Our target is subunit A of DNA topoisomerase IV from an unclassified Hydrogenophilales bacterium, possibly just one domain of it. The site consists mostly of strands, with a neighboring loop and a bit of helix, and it is rich in lysine and arginine. The binder is a nanobody, with three binding loops, CDR1 to CDR3.

Here is the target: MAVEDGQIPLPPVPTTGDWVAVAASNGKALVFPIEEVKEGTGGKGVQLIKLDAGEKMTALTVFDGQTLMVEGAGKGKRSGRLKLSGENLARYRTHRAKKGSLLEKGMVASRLWKD

And here is the starting nanobody: QVQLVESGGGLVQAGGSLRLSCAVSGRALDSLQVGWFRQAPGKEREFVAGINGLTNKTYVADSAKGRFTISRDNAKNSVYLQMDSLKPEDTALYYCAASDIVYYDDYSDPDLYDYWGQGTQVTVSS

Predicted complex (target, then binder):
């Protein structure tokens, strides 16, 4: 089977930032402390987000936990950007390999990055 | 929850000026797409001007280009529509609207905006 169940090989990541952000094709996203990615050993990927059958990860970044930029398709498949900070970001804080929460207005993210 | 309150409408003679204000609460302007729309009696709501909160880029409808200017004041979390050289055809109820998503193109579609104010009346007499 393809590795589309929220499990990917970890890229080399900067040690600054301290947080991981992940988004999925179901319109959900989550953020969690980078320390939680150490669970996957043996050369295989680490599960970052819990997905149901047919769902896949669509974006991943490391950031400082303060401001997260999101790009993706919103209403009517129109592309746009969402800036998450403060309480609007806090709703996505959880632990690695959880289902996450829906992005604003049904956005499906294709890109995440730190501000 | 984003909330919008318009002010500054009123009666003005043709050729005059008005400045509309939109006070925004619940989210910082640098995270929002904000637009002004208007609706005259018997007509559909139409786009007037918009501002991209991420870049400060502005857009003005052809009918208002050269006459209206949209701007913002981040300290007051407010968006303004400066309306100059007003015409009787500008008579309408003016609405401020916002979206959490800042779209790349086409700020003119009201369906892209999920937060709306109550509107402020602008009446331009001959």
């Amino acid at each position: 089977m393809a590795v589309e169940d929220g499990q990917i090989p970890l890229p080399p990541v900067p040690t600054t930032g301290d947080w991981v952000a992940v988004a999925a094709s179901n319109g959900k996203a989550l953020v969690f402390p980078i320390e939680e990615v150490k669970e996957g050993t043996g050369g295989k990927g680490v599960q970052l987000i819990k997905l149901d059958a047919g769902e896949k990860m669509t974006a991943l970044t490391v950031f400082d936990g303060q401001t997260l930029m999101v790009e993706g398709a919103g209403k009517g498949k129109r592309s746009g950007r969402l800036k998450l900070s403060g309480e609007n970001l806090a709703r996505y804080r959880t632990h690695r390999a959880k289902k996450g929460s829906l992005l604003e207005k049904g956005m499906v993210a294709s890109r995440l990055w730190k501000d | 929850q984003v909330q919008l309150v318009e002010s500054g409408g009123g009666l003005v003679q043709a050729g005059g000026s008005l400045r509309l204000s939109c006070a925004v609460s619940g989210r910082a302007l640098d995270s929002l797409q904000v637009g002004w729309f208007r609706q005259a009696p018997g007509k559909e709501r139409e786009f007037v001007a918009g501002i991209n909160g991420l870049t400060n880029k502005t857009y003005v409808a052809d009918s208002a280009k050269g006459r209206f200017t949209i701007s913002r004041d981040n300290a007051k979390n407010s968006v303004y529509l400066q309306m100059d050289s007003l015409k009787p055809e500008d008579t309408a109820l003016y609405y401020c609207a916002a979206s959490d998503i800042v779209y790349y193109d086409d700020y003119s579609d009201p369906d892209l905006y999920d937060y709306w104010g109550q509107g402020t009346q602008v009446t331009v007499s001959s």

Numbering runs sequentially along each chain, without any antibody scheme. All structures here are computer models, and every effect on binding is predicted by scoring them, not measured. Each trial makes one replacement in the parent, the best nanobody so far.

## Trial 1

We begin in CDR3, with S to D at position 99, where the serine has no steady target contact. Predicted binding is weaker. The aspartate does form a salt bridge with target K105, but binder D109 stops packing on target R78. Apparently a new charge pair need not pay off overall.

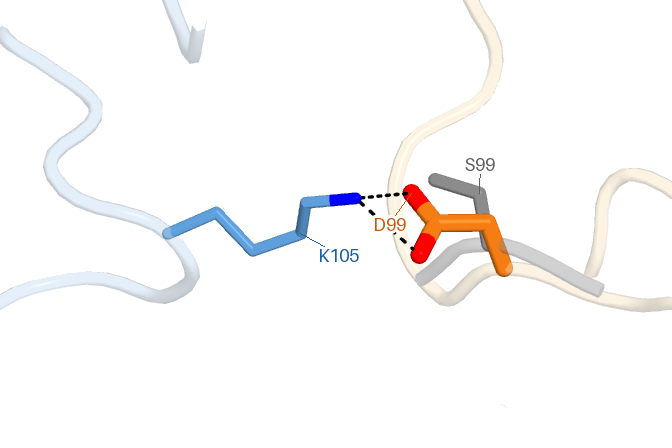
S to D at position 99 near K105, with the old side chain gray, the new one orange and target residues blue. These views use one predicted model apiece and draw its polar contacts as dashes; only those that persist from model to model count as bonds in the text.

## Trial 2

Next is D to S at position 30, a CDR1 aspartate that forms a salt bridge with target K83. The modelled interaction gets weaker. Serine only grazes K83, and the missing negative charge is the likely cause.

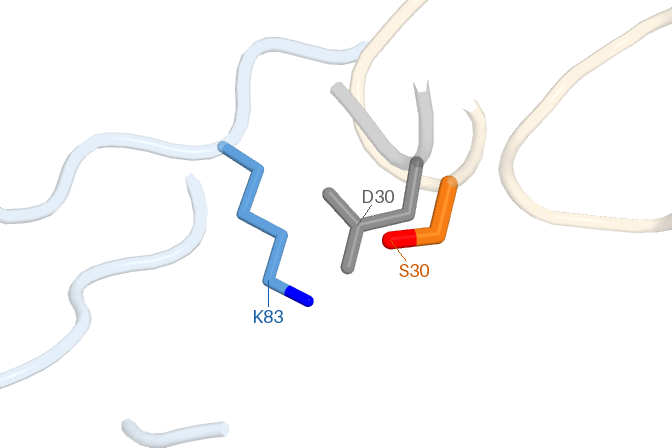
D to S at position 30, beside target K83.

## Trial 3

Now take Y to R at position 103. This CDR3 tyrosine packs on target R78 and hydrogen bonds to the backbone of K75. The replacement is predicted to weaken binding greatly. No reliable pose emerges, so we can only suspect that arginine is a poor substitute for a ring among positive neighbors.

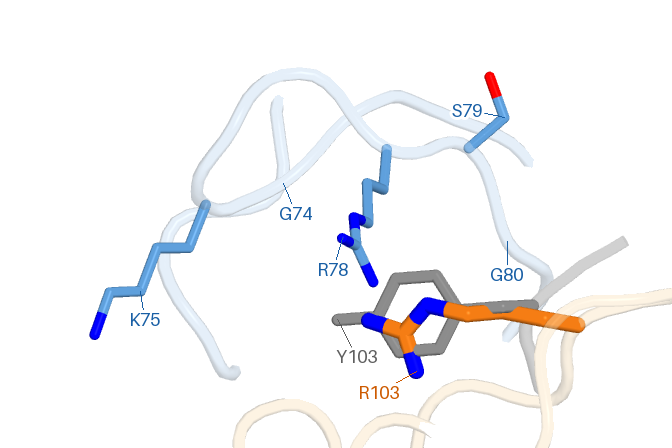
Y to R at position 103, with target K75, R78 and S79.

## Trial 4

Y to F at position 103 removes just the hydroxyl from the ring touching target K75 and R78. This design is inferior by the score. Phenylalanine still packs on R78, but the hydrogen bond to K75 goes, as does one from binder D111. Probably nothing makes up for those losses.

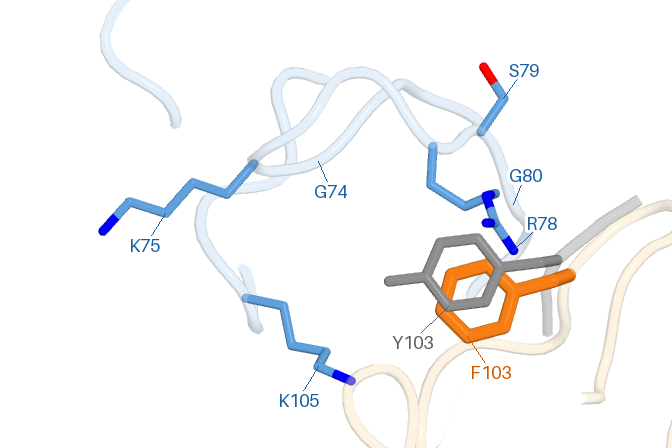
Y to F at position 103, near target K75 and R78.

## Trial 5

In CDR1 we try R to E at position 27. The arginine pairs with target E104, hydrogen bonds to the K83 backbone and packs on N88. Predicted binding is much weaker. Glutamate only brushes N88, and presumably can replace neither polar contact.

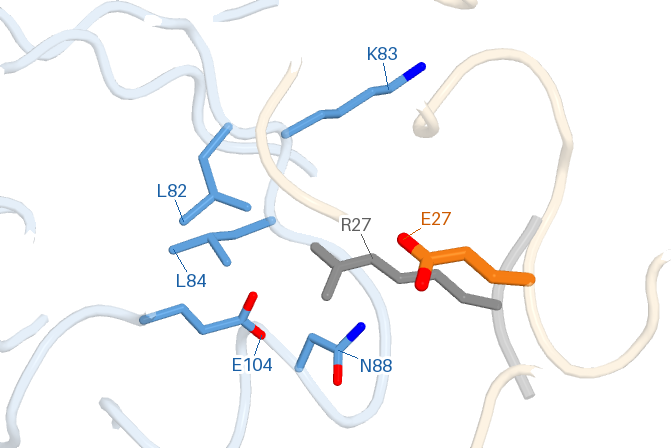
R to E at position 27, with target K83, N88 and E104.

## Trial 6

What about R to K at position 27, keeping the charge of the residue that touches target K83, N88 and E104? The modelled interaction gets far weaker. Lysine, too, is left skimming N88. Charge alone seems insufficient, and arginine's reach and branched hydrogen bonding tip probably matter.

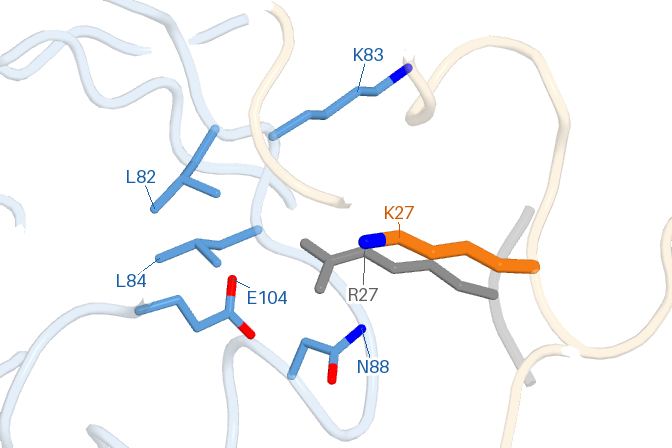
R to K at position 27, with target K83, N88 and E104.

## Trial 7

Y to E at position 103 puts an acid where the ring meets target K75 and R78. This is predicted to destabilize the complex severely. The model cannot place the binder with confidence. With both charges disfavored here, the ring itself looks important.

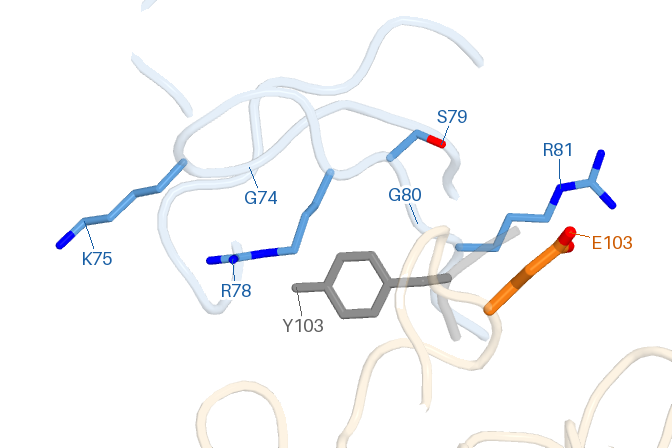
Y to E at position 103, near target K75, R78 and R81.

## Trial 8

Further along CDR3 comes L to E at position 112, a leucine that packs on target R78. The design is far inferior by the score, and its pose is uncertain. We might have expected a salt bridge, but perhaps this spot needs nonpolar packing against the arginine's stem.

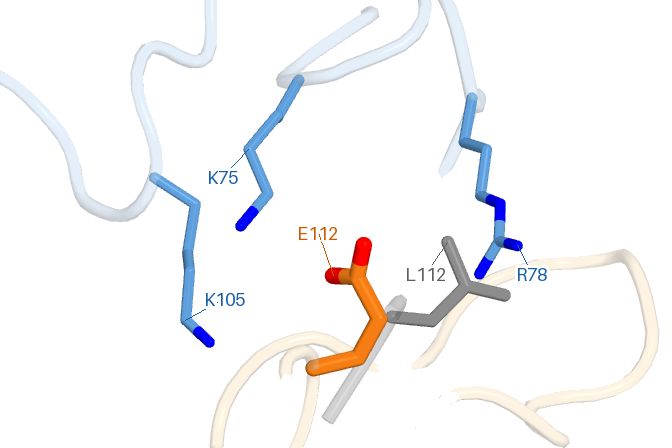
L to E at position 112, with target K75, R78 and K105.

## Trial 9

Consider S to N at position 31, a CDR1 serine in faint contact with target K83. Predicted binding is much weaker. Asparagine lightly touches K83 and S85, while binder D30 loses its salt bridge and binder L54 loses packing on target M69 and K83. The larger side chain may push its neighbors out of place.

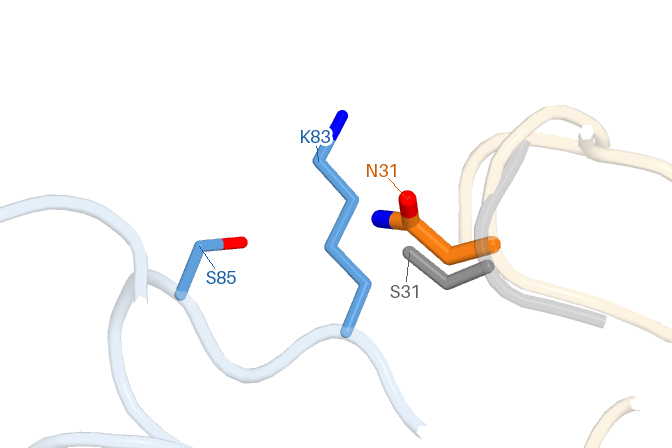
S to N at position 31, beside target K83 and S85.

## Trial 10

L to Q at position 112 swaps the leucine lying against target R78 for a neutral polar residue. The modelled interaction gets much weaker, with no dependable pose. Since glutamine suffers as glutamate does, negative charge is unlikely to be the whole problem.

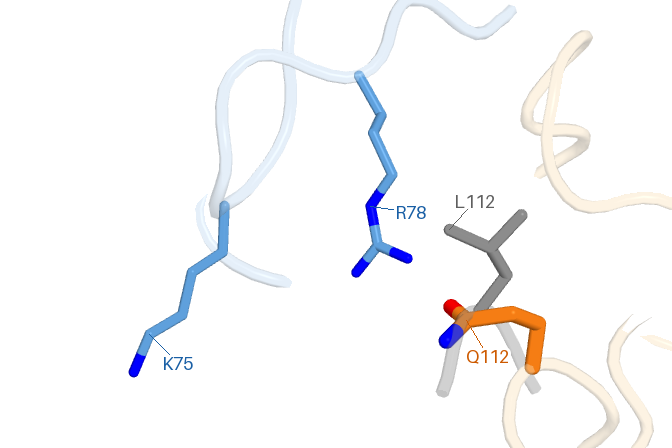
L to Q at position 112, near target K75 and R78.

## Trial 11

With L to F at position 112, the residue packing on target R78 stays hydrophobic but grows. This is predicted to weaken binding sharply. Again the placement is unresolved. Together, the variants here suggest that leucine's size and shape matter along with its greasiness.

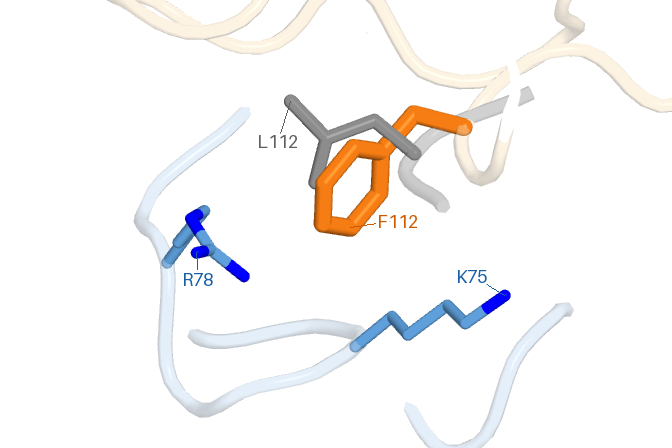
L to F at position 112, near target K75 and R78.

## Trial 12

We turn to I to Y at position 101, where CDR3 packs on target G80, K105 and M107. The replacement is predicted to destabilize the complex greatly. Without a trustworthy pose the reason is tentative, but tyrosine may be too bulky for this space.

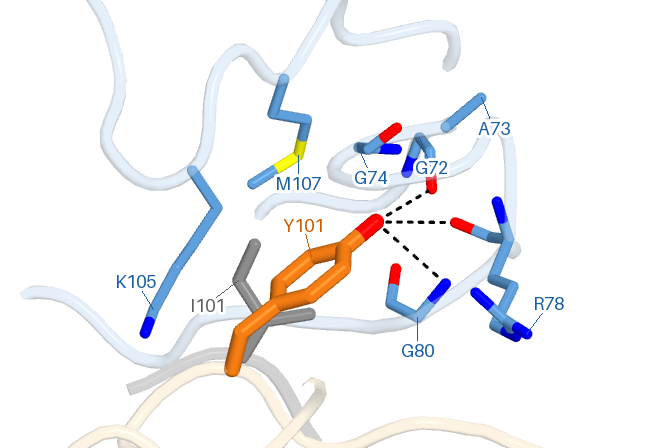
I to Y at position 101, with target G80, K105 and M107.

## Trial 13

Y to W at position 103 enlarges the ring that contacts target K75 and R78. Predicted binding is about the same, and we keep the parent. Tryptophan lacks the hydrogen bond to K75 but packs on both R78 and S79. Its broader surface may supply the compensation that phenylalanine lacks.

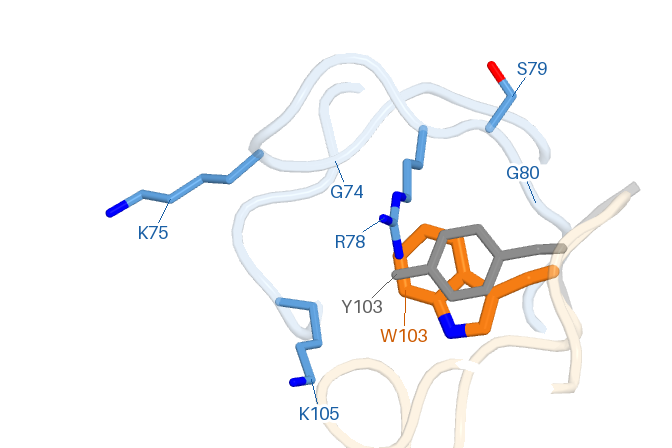
Y to W at position 103, with target K75, R78 and S79.

## Trial 14

In CDR2 we make T to S at position 55, which has no lasting contact with the target. Predicted binding is stronger, and this design becomes the parent. Serine makes no steady contact either, and binder D109 stops packing on target R78, so the contacts do not explain the gain.

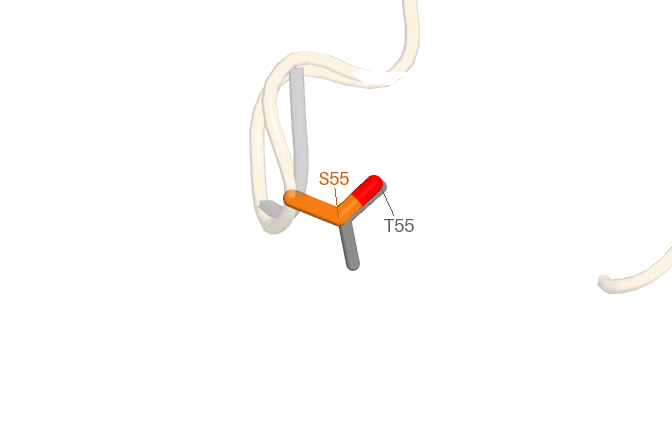
T to S at position 55, with no target residue close enough to draw.

## Trial 15

Next comes V to Y at position 102, in CDR3, whose backbone hydrogen bonds to the backbone of target R81. The design is far inferior by the score and yields no convincing pose. Valine favors an extended backbone, and a large ring may disturb that pairing.

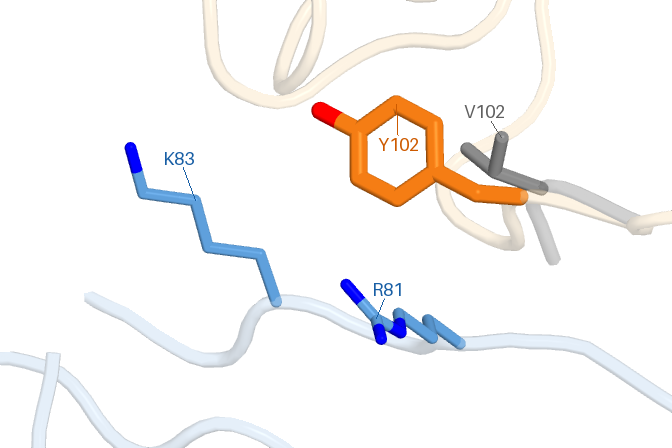
V to Y at position 102, near target R81 and K83.

## Trial 16

Now try Y to W at position 115, a CDR3 tyrosine that hydrogen bonds to and packs on target K105. The modelled interaction is essentially unchanged, so the parent stays. Tryptophan holds no steady contact, and several polar contacts vanish elsewhere. New packing, by binder S31 on target K83 and binder D100 on target L82 and E104, may offset this.

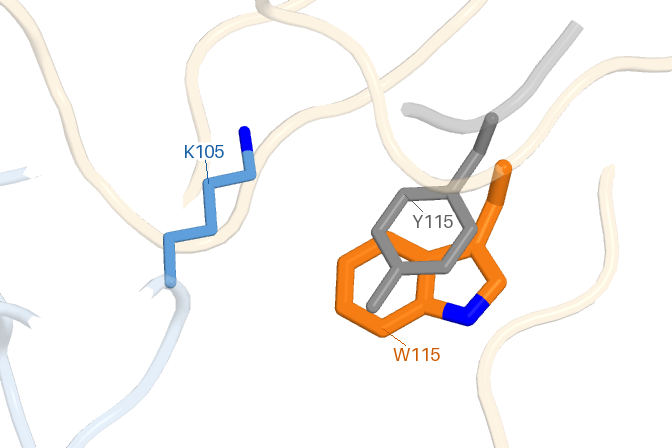
Y to W at position 115, beside target K105.

## Trial 17

L to I at position 54 reshapes a CDR2 side chain that packs on target M69, R81 and K83. The modelled interaction gets stronger, and we carry this replacement forward. Isoleucine keeps R81 and K83 but leaves M69, and binder Y104 loses its hydrogen bond to R81. Those losses cannot explain the improvement, though the branching may suit the loop.

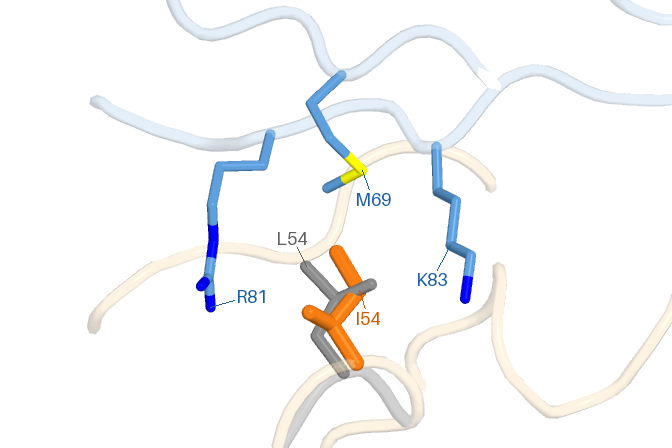
L to I at position 54, with target M69, R81 and K83.

## Trial 18

Take D to A at position 114, where a CDR3 aspartate forms a salt bridge with target K75 and packs on K105. Predicted binding is far weaker. Alanine hardly reaches K105, the bridge is gone, and binder R27 also loses its bridge to target E104. An acid between these lysines probably helps hold the interface together.

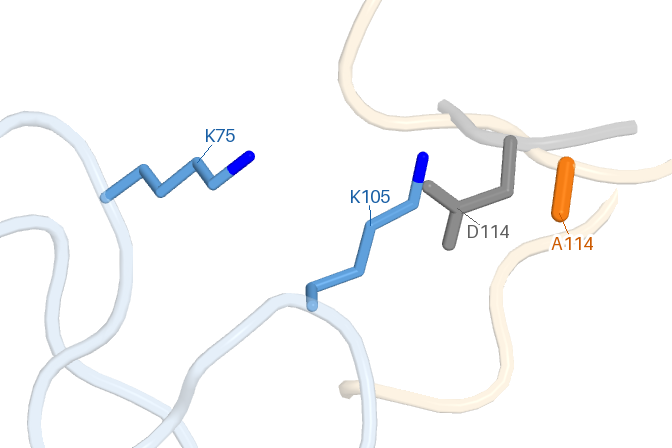
D to A at position 114, with target K75 and K105.

## What this target wants

The best design carries T to S at position 55 and L to I at position 54. It is superior to the start by the score, and its interface is modelled with confidence.

Its sequence is: QVQLVESGGGLVQAGGSLRLSCAVSGRALDSLQVGWFRQAPGKEREFVAGINGISNKTYVADSAKGRFTISRDNAKNSVYLQMDSLKPEDTALYYCAASDIVYYDDYSDPDLYDYWGQGTQVTVSS

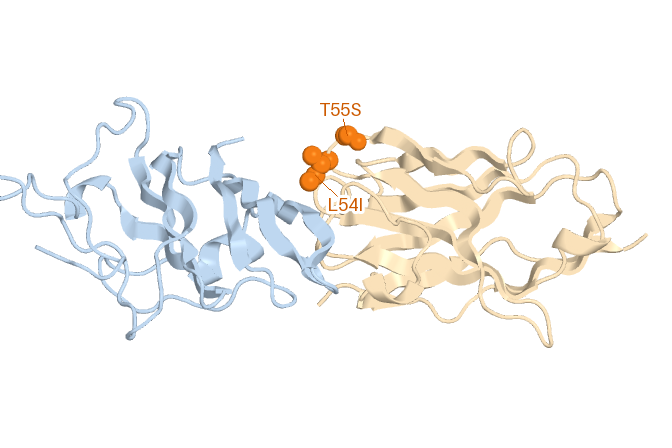
The final complex, with the target pale blue, the binder pale orange and the replaced side chains as orange spheres.

The predictions favor keeping acids at binder positions 30 and 114, facing target K83 and K75, and arginine specifically at 27, facing target E104. They favor tyrosine or tryptophan at 103 and leucine at 112, both against target R78, with compact, branched side chains at 101 and 102. Position 115 tolerates either tyrosine or tryptophan.

Binder Y104, which bonds to target E71 and the S79 backbone, also contributes to the modelled interface, as do binder D106 and D109, which pair with target R78. None of these is varied here.

The predicted gains come from subtle CDR2 changes, isoleucine at 54 and serine at 55. The predictions argue against added bulk at 31, 101, 102 and 112, and against adding acids simply because the site is positive: at 99, 103 and 112, each one weakens predicted binding.